# Mutating a nanobody against a heavy-metal-associated domain

The target, a heavy-metal-associated domain-containing protein from Micromonosporaceae (possibly one domain of it): MHEAVTYHLIVSGLSGVLDAVSVNDTLQGLPGVHHAHTSARTGRCVVDADPTTCDPQQLATALTIAGYPTEVEHP

The starting nanobody: QVQLVESGGGLVQPGGSLRLSCAASGITSRIYIAGWYRQAPGKQRELVARSPSAGIIEYADSVKGRFTISRDNDKSTVYLQMNSLKPEDTAVYYCNIISLILPTITPEESWGQGTQVTVSS

Structure prediction before any mutation:
Amino acid sequence: MHEAVTYHLIVSGLSGVLDAVSVNDTLQGLPGVHHAHTSARTGRCVVDADPTTCDPQQLATALTIAGYPTEVEHP
Amino acid sequence: QVQLVESGGGLVQPGGSLRLSCAASGITSRIYIAGWYRQAPGKQRELVARSPSAGIIEYADSVKGRFTISRDNDKSTVYLQMNSLKPEDTAVYYCNIISLILPTITPEESWGQGTQVTVSS
């Protein structure tokens, strides 16, 4: 029942590839997150997650607290 | 439940140094934002130092160059090194952290009980 879904986030405050790695590591340490990929160039972040465990706003909030202002990308 | 315990305060002469520690227990996530605040008698609590996980460490103008915030995330501990202490630094110093309650991924702000720093000849 807990199929993964894909969340899309827009991340600010990235200065380079190391920040993108830090964003991915932050997200992948949270419950329900299976994989995260962040473009240092565009700030676009794609997250594969269990929707019954976390929602995209919680992930955006966690990144913002970590020092990377983040918004959920709405379709 | 997160509990913060400050230590390292005390009485020191002007020009002296103290190192404050803040140990967090019951924390389920890493520390995301760490800070030290102080409150002198009859005054409002003021920011002394704030260290986010990413970005610039912020210091009050009155302590720049004299105080240094640091942390050890593996030990869930936050530090404030205070050098060149002045009588006007006399206050109760409070540790403040922002963390997450896991697994719900819920932000939580926590405060210590405070430690007294007195700078007096």

The site on the target comprises helical residues T26, G29, Q58, L59, T61, A62, T64, I65 and A66, and loop residues L30, P31, T53, C54, G67 and Y68. Numbering runs sequentially along each chain, with no antibody scheme.

All structures and outcomes here were computed, and none was measured. Each trial was built on and compared with the best design so far, called the reference. The first reference was the starting nanobody, which could not be placed reliably on the target.

## Trial 1: L100→F

Binder L100, in CDR3, had no contacts that could be assigned. Replacing it with the larger, aromatic phenylalanine was predicted to weaken binding. The variant's placement was also uncertain, leaving no structural explanation.

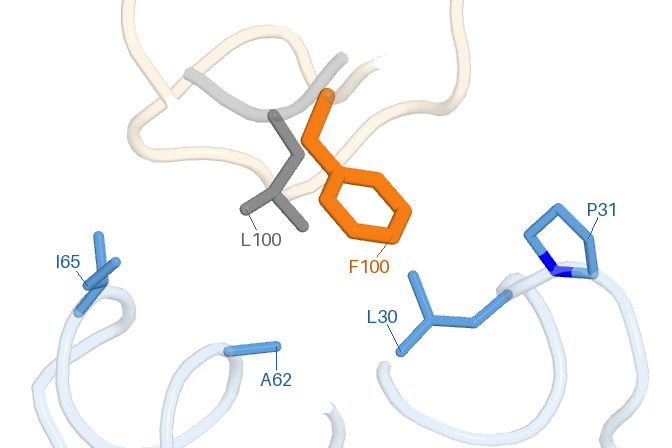
L100→F near target L30, P31, A62 and I65, with the old side chain gray, the new one orange and target residues blue. Here and below, any dashes link polar atoms that lie close in one sampled model; the text goes by what most predictions agree on, which may be fewer bonds.

## Trial 2: I33→V

This mutation shortened binder I33, in CDR1, by one carbon; its partners were likewise unknown. The prediction was essentially unchanged. The binding mode stayed unresolved, and isoleucine was kept.

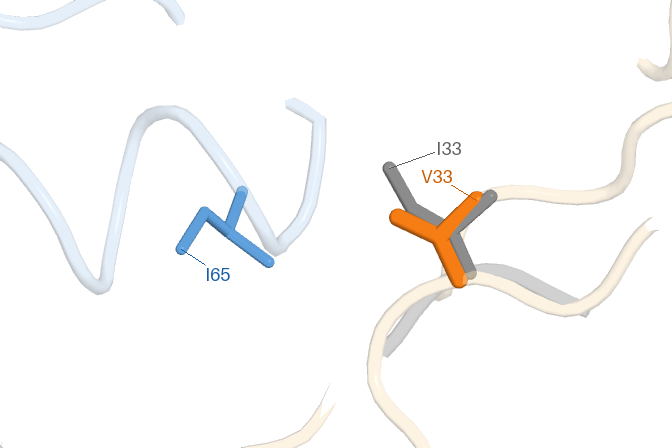
I33→V beside target I65.

## Trial 3: L100→P

Binder L100, still without defined contacts, became proline, and the design came out behind in the prediction. Proline restricts the backbone and removes its NH, but with no dependable pose, either explanation is a guess.

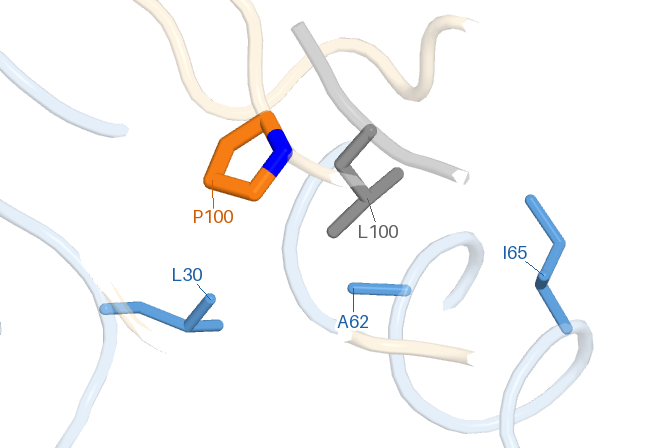
L100→P with target L30, A62 and I65.

## Trial 4: L100→S

The same leucine was exchanged for small, polar serine. This was computed to be unfavorable, again without a trustworthy pose. Leucine had outdone aromatic, cyclic and polar replacements, which tentatively suggests that a flexible aliphatic side chain suits this position.

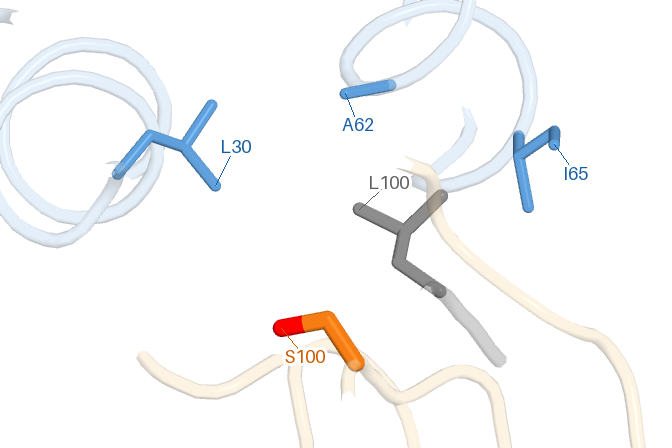
L100→S near target L30, A62 and I65.

## Trial 5: I105→Y

Binder I105, farther along CDR3, had no known partners when it was changed to tyrosine. The modelled interface improved greatly, and this became the reference.

The nanobody now had a defined pose. Y105 lay against target L30, P31, C54, Q58 and L59 and hydrogen-bonded to the backbone of P31. Tyrosine probably suits this patch because its ring covers a largely nonpolar surface while its hydroxyl can reach a polar backbone group.

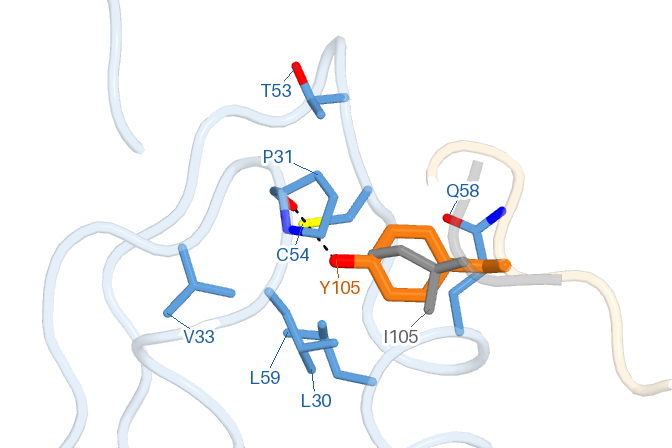
I105→Y among target L30, P31, V33, T53, C54, Q58 and L59.

## Trial 6: P52→T

In CDR2, binder P52 rested on target G67. Threonine in its place was predicted to stabilize the complex and was carried forward.

T52 kept the G67 contact and added a hydrogen bond to the backbone of target A66, while binder I56 also settled against G67. Glycine leaves the neighboring main chain accessible, so a short hydroxyl-bearing residue plausibly fits well here.

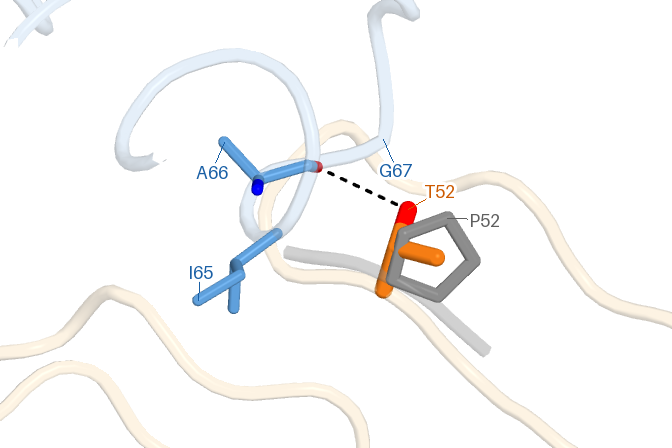
P52→T beside target I65, A66 and G67.

## Trial 7: Y105→A

Binder Y105, which covered target L30, P31, C54, Q58 and L59 and bonded to the P31 backbone, was cut back to alanine. The modelled interface deteriorated sharply. The nanobody could no longer be placed with confidence, consistent with tyrosine anchoring the whole arrangement.

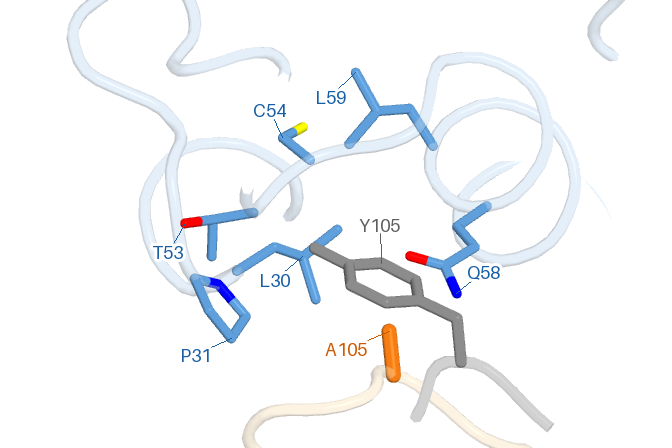
Y105→A with target L30, P31, T53, C54, Q58 and L59.

## Trial 8: A54→L

Binder A54, in CDR2, touched target Y68 and shared a main-chain hydrogen bond with target A66. Enlarging it to leucine was computed to be strongly unfavorable, and no reliable pose remained. The loop, as it then stood, may have been unable to accommodate the extra bulk.

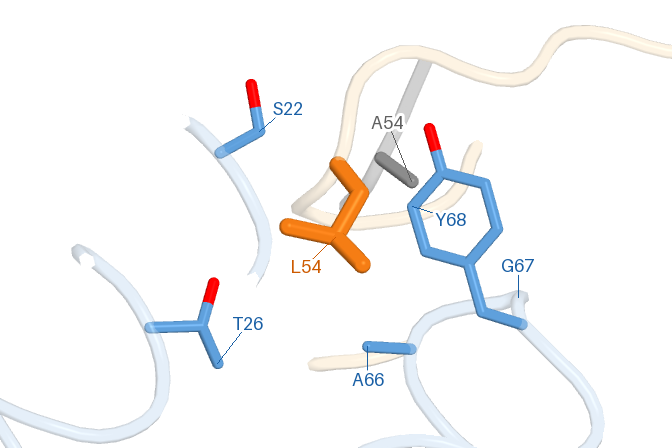
A54→L near target S22, T26, A66, G67 and Y68.

## Trial 9: S53→N

Next door, binder S53 hydrogen-bonded to the backbone of target A66. With asparagine there, the design fell behind in the prediction.

N53 leaned on A66 without that bond. Binder A54 gained contact with target G67, but T52 lost its own bond to A66, and binder I31 left target L30. In this version of the loop, the longer side chain seems to have disturbed the hydrogen-bond geometry.

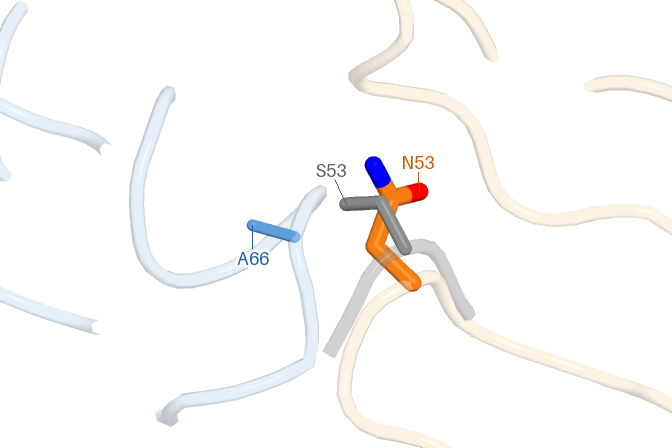
S53→N next to target A66.

## Trial 10: T52→V

Binder T52, bonded to the backbone of target A66 and resting on G67, became valine, which has a methyl in place of the hydroxyl. This was predicted to weaken binding severely.

V52 only grazed target I65, A66 and G67, and binder I56 lost its G67 contact. Since the two side chains are nearly the same shape, the result points to the hydroxyl as the useful feature.

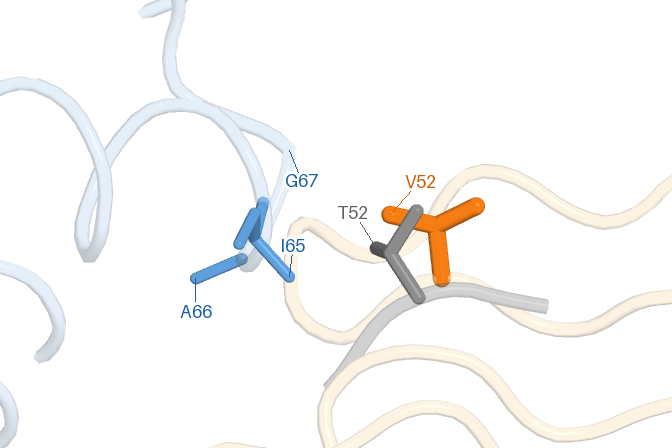
T52→V beside target I65, A66 and G67.

## Trial 11: T52→A

The same threonine, with its A66 bond and G67 contact, was reduced to alanine. The modelled interface deteriorated, though less than with valine.

A52 also just brushed target I65, A66 and G67, but I56 held its contact. Both variants lacked the hydrogen bond; valine may have paid extra for pushing nonpolar bulk toward the target's backbone.

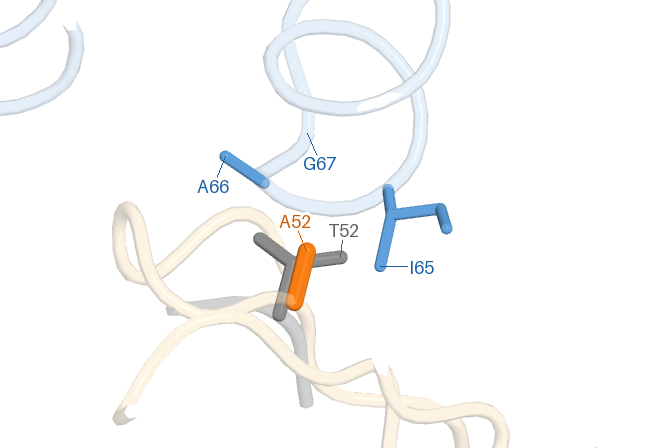
T52→A with target I65, A66 and G67.

## Trial 12: I33→L

Binder I33 sat against target I65 in the reference. Its isomer leucine was predicted to destabilize the complex. L33 hardly reached I65, so the shifted branch may have fitted less well, although that does not establish a need for hydrophobic contact here.

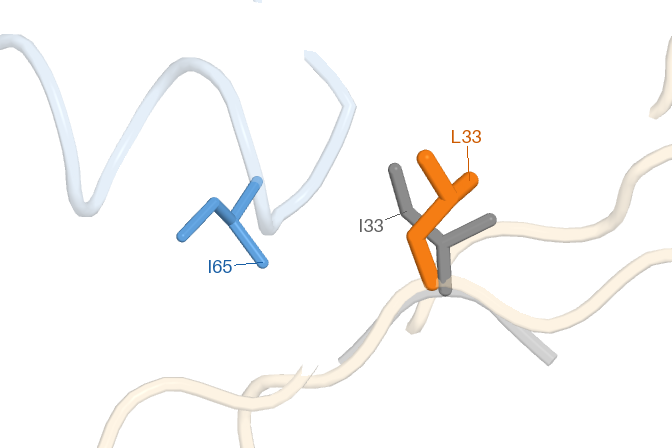
I33→L beside target I65.

## Trial 13: Y32→N/S53→N/A54→L

Binder Y32, in CDR1, only skimmed target I65. In CDR2, S53 bonded to the backbone of target A66, while A54 made a main-chain bond to A66 and touched Y68. Changing all three was predicted to strengthen binding, and the combination became the reference.

N32 remained marginal at I65, and N53 made only slight contact with A66. L54 packed against A66 and Y68, binder T52 added packing on A66, and binder I56 reached Y68. CDR2 appears to have traded some hydrogen bonding for broader nonpolar contact.

S53→N and A54→L had each been unfavorable alone in the prediction, so their effects depended on context. Y32→N was never tested separately, and no single mutation can take the credit.

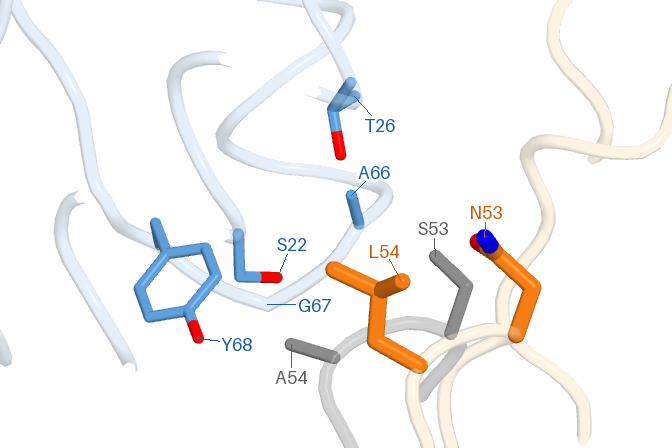
A54→L and S53→N near target S22, T26, A66, G67 and Y68.

## Trial 14: I31→F

Binder I31, in CDR1, nestled among target L30, A62, I65 and A66. The phenylalanine variant came out far behind in the prediction.

F31 kept L30 and A66 and reached T26, but gave up A62 and I65. Binder I56 also lost target Y68. The ring probably fitted poorly into a space suited to a compact, branched side chain, with effects extending to CDR2.

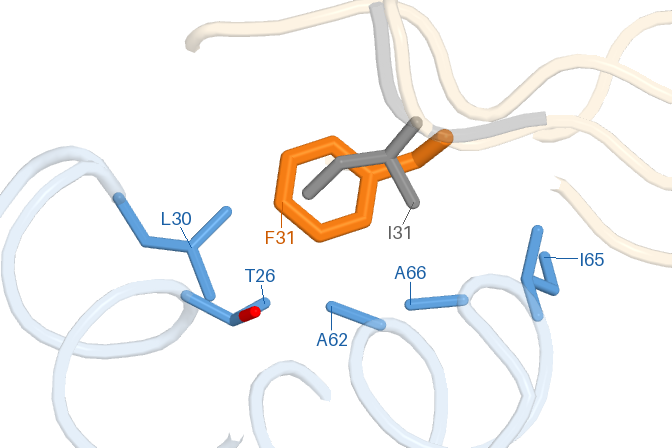
I31→F among target T26, L30, A62, I65 and A66.

## Trial 15: I56→L

Binder I56, lying across target G67 and Y68, was swapped for leucine. The computed effect was a large loss of stability for the complex. L56 touched the same residues, so the contacts do not explain it. Isoleucine's branching close to the backbone may matter for the loop's shape.

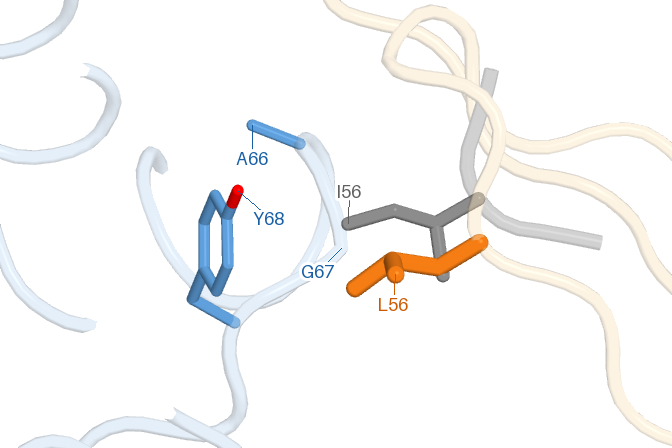
I56→L with target A66, G67 and Y68.

## Trial 16: Y105→L

Binder Y105 still covered target L30, P31, C54, Q58 and L59 and bonded to the P31 backbone. Substituting leucine was predicted to destabilize the complex greatly, and the pose became uncertain. As with the original isoleucine, hydrophobicity alone apparently could not replace the ring and hydroxyl.

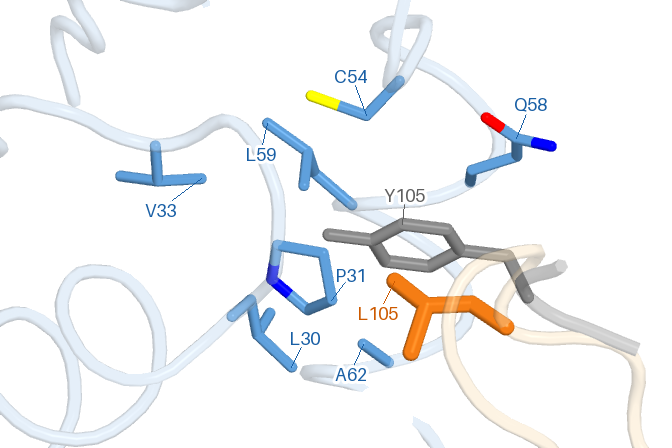
Y105→L, laid onto the earlier design's pose, with target L30, P31, V33, C54, Q58, L59 and A62.

## Trial 17: I33→R

By this stage, binder I33 made only glancing contact with target I65. Long, positively charged arginine was computed to be favorable there and was carried into the reference.

R33 lightly brushed target T64 and I65, with no salt bridge or hydrogen bond evident, so the gain has no clear explanation in the contacts. The position may have become peripheral enough to suit a solvent-friendly side chain.

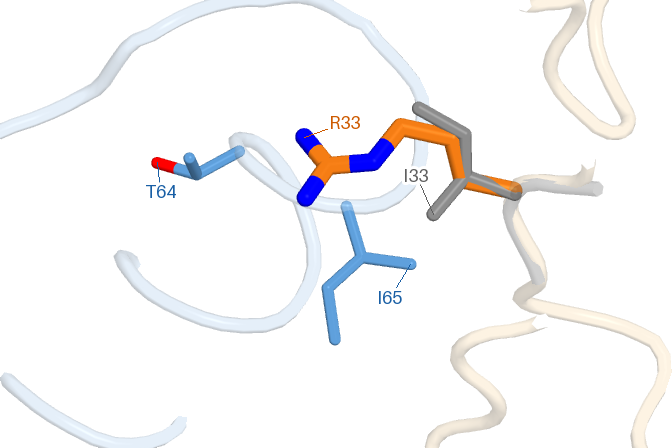
I33→R beside target T64 and I65.

## Trial 18: Y105→W

Binder Y105, with its packing from target L30 and P31 across to C54, Q58 and L59 and its P31 backbone bond, was enlarged to tryptophan. The design came out behind in the prediction.

W105 covered the same residues but lacked the hydrogen bond. Binder R30 gained contact with target G29, while binder L102 lost target L30. An aromatic ring seems sufficient to hold the pose, with tyrosine offering the better size and polar contact.

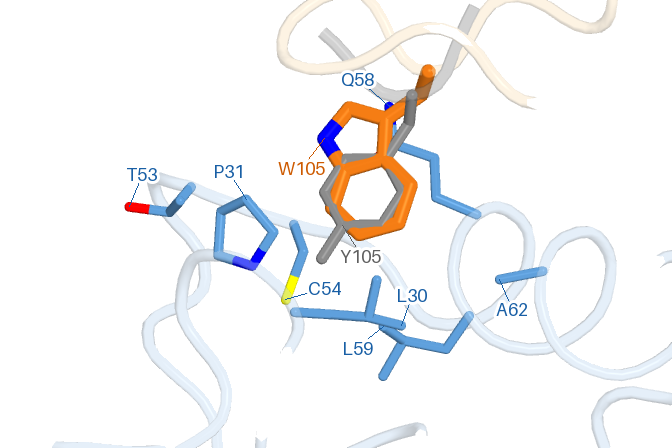
Y105→W among target L30, P31, T53, C54, Q58, L59 and A62.

## Trial 19: Y105→A

Alanine again replaced binder Y105, whose contacts were as before, this time in the updated reference. Predicted binding weakened drastically, and no dependable pose was found. The gains in CDR1 and CDR2 evidently could not make up for the missing tyrosine.

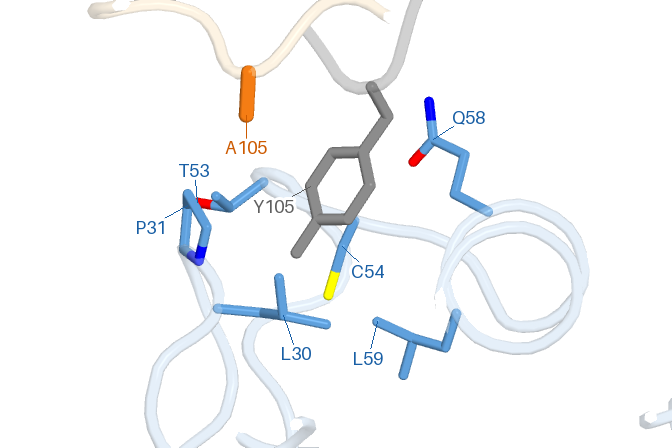
Y105→A, laid onto the earlier design's pose, with target L30, P31, T53, C54, Q58 and L59.

## The resulting design and what the target wants

The best design came from trial 17 and carried Y32→N/I33→R/P52→T/S53→N/A54→L/I105→Y. It came out far ahead of the start in the prediction, with a confidently modelled interface.

Its sequence: QVQLVESGGGLVQPGGSLRLSCAASGITSRINRAGWYRQAPGKQRELVARSTNLGIIEYADSVKGRFTISRDNDKSTVYLQMNSLKPEDTAVYYCNIISLILPTYTPEESWGQGTQVTVSS

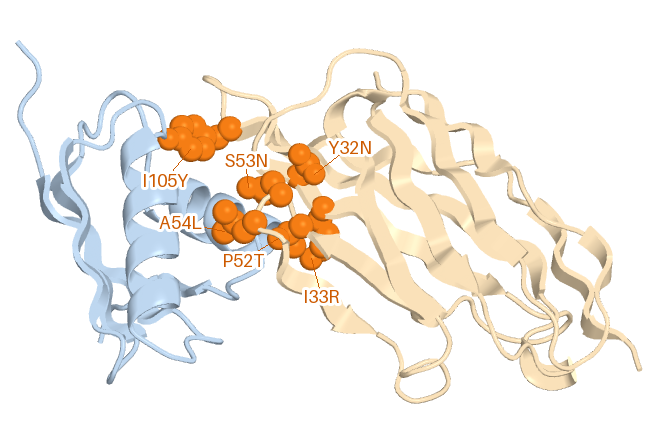
The whole final complex, with the target pale blue, the binder pale orange and side chains that differ from the start as orange spheres.

Above all, the predictions favor tyrosine at binder position 105, covering target L30, P31, C54, Q58 and L59 and bonding to the P31 backbone. Tryptophan was a poorer substitute, and the aliphatic residues tried gave no reliable pose.

Alongside it, they favor aliphatic packing: binder I31 on target L30, A62 and I65, and binder L100 on A62 and I65. Binder I98 also met I65, L102 met L30 and P31, P103 met P31, and R30 bonded to the backbone of target G29, though these four were never varied.

In CDR2, the predictions favor a small hydroxyl-bearing residue at 52 for the backbone of target A66, and isoleucine at 56 over G67 and Y68. L54 on A66 and Y68 is supported only in combination with N32 and N53. Arginine was favored at 33 in that same background, despite little direct contact.

They argue against phenylalanine at binder position 31, nonpolar residues at 52 and, more tentatively, phenylalanine, proline or serine at 100. Even isoleucine and leucine should not be assumed interchangeable, as that swap was computed to be unfavorable at both 33 and 56.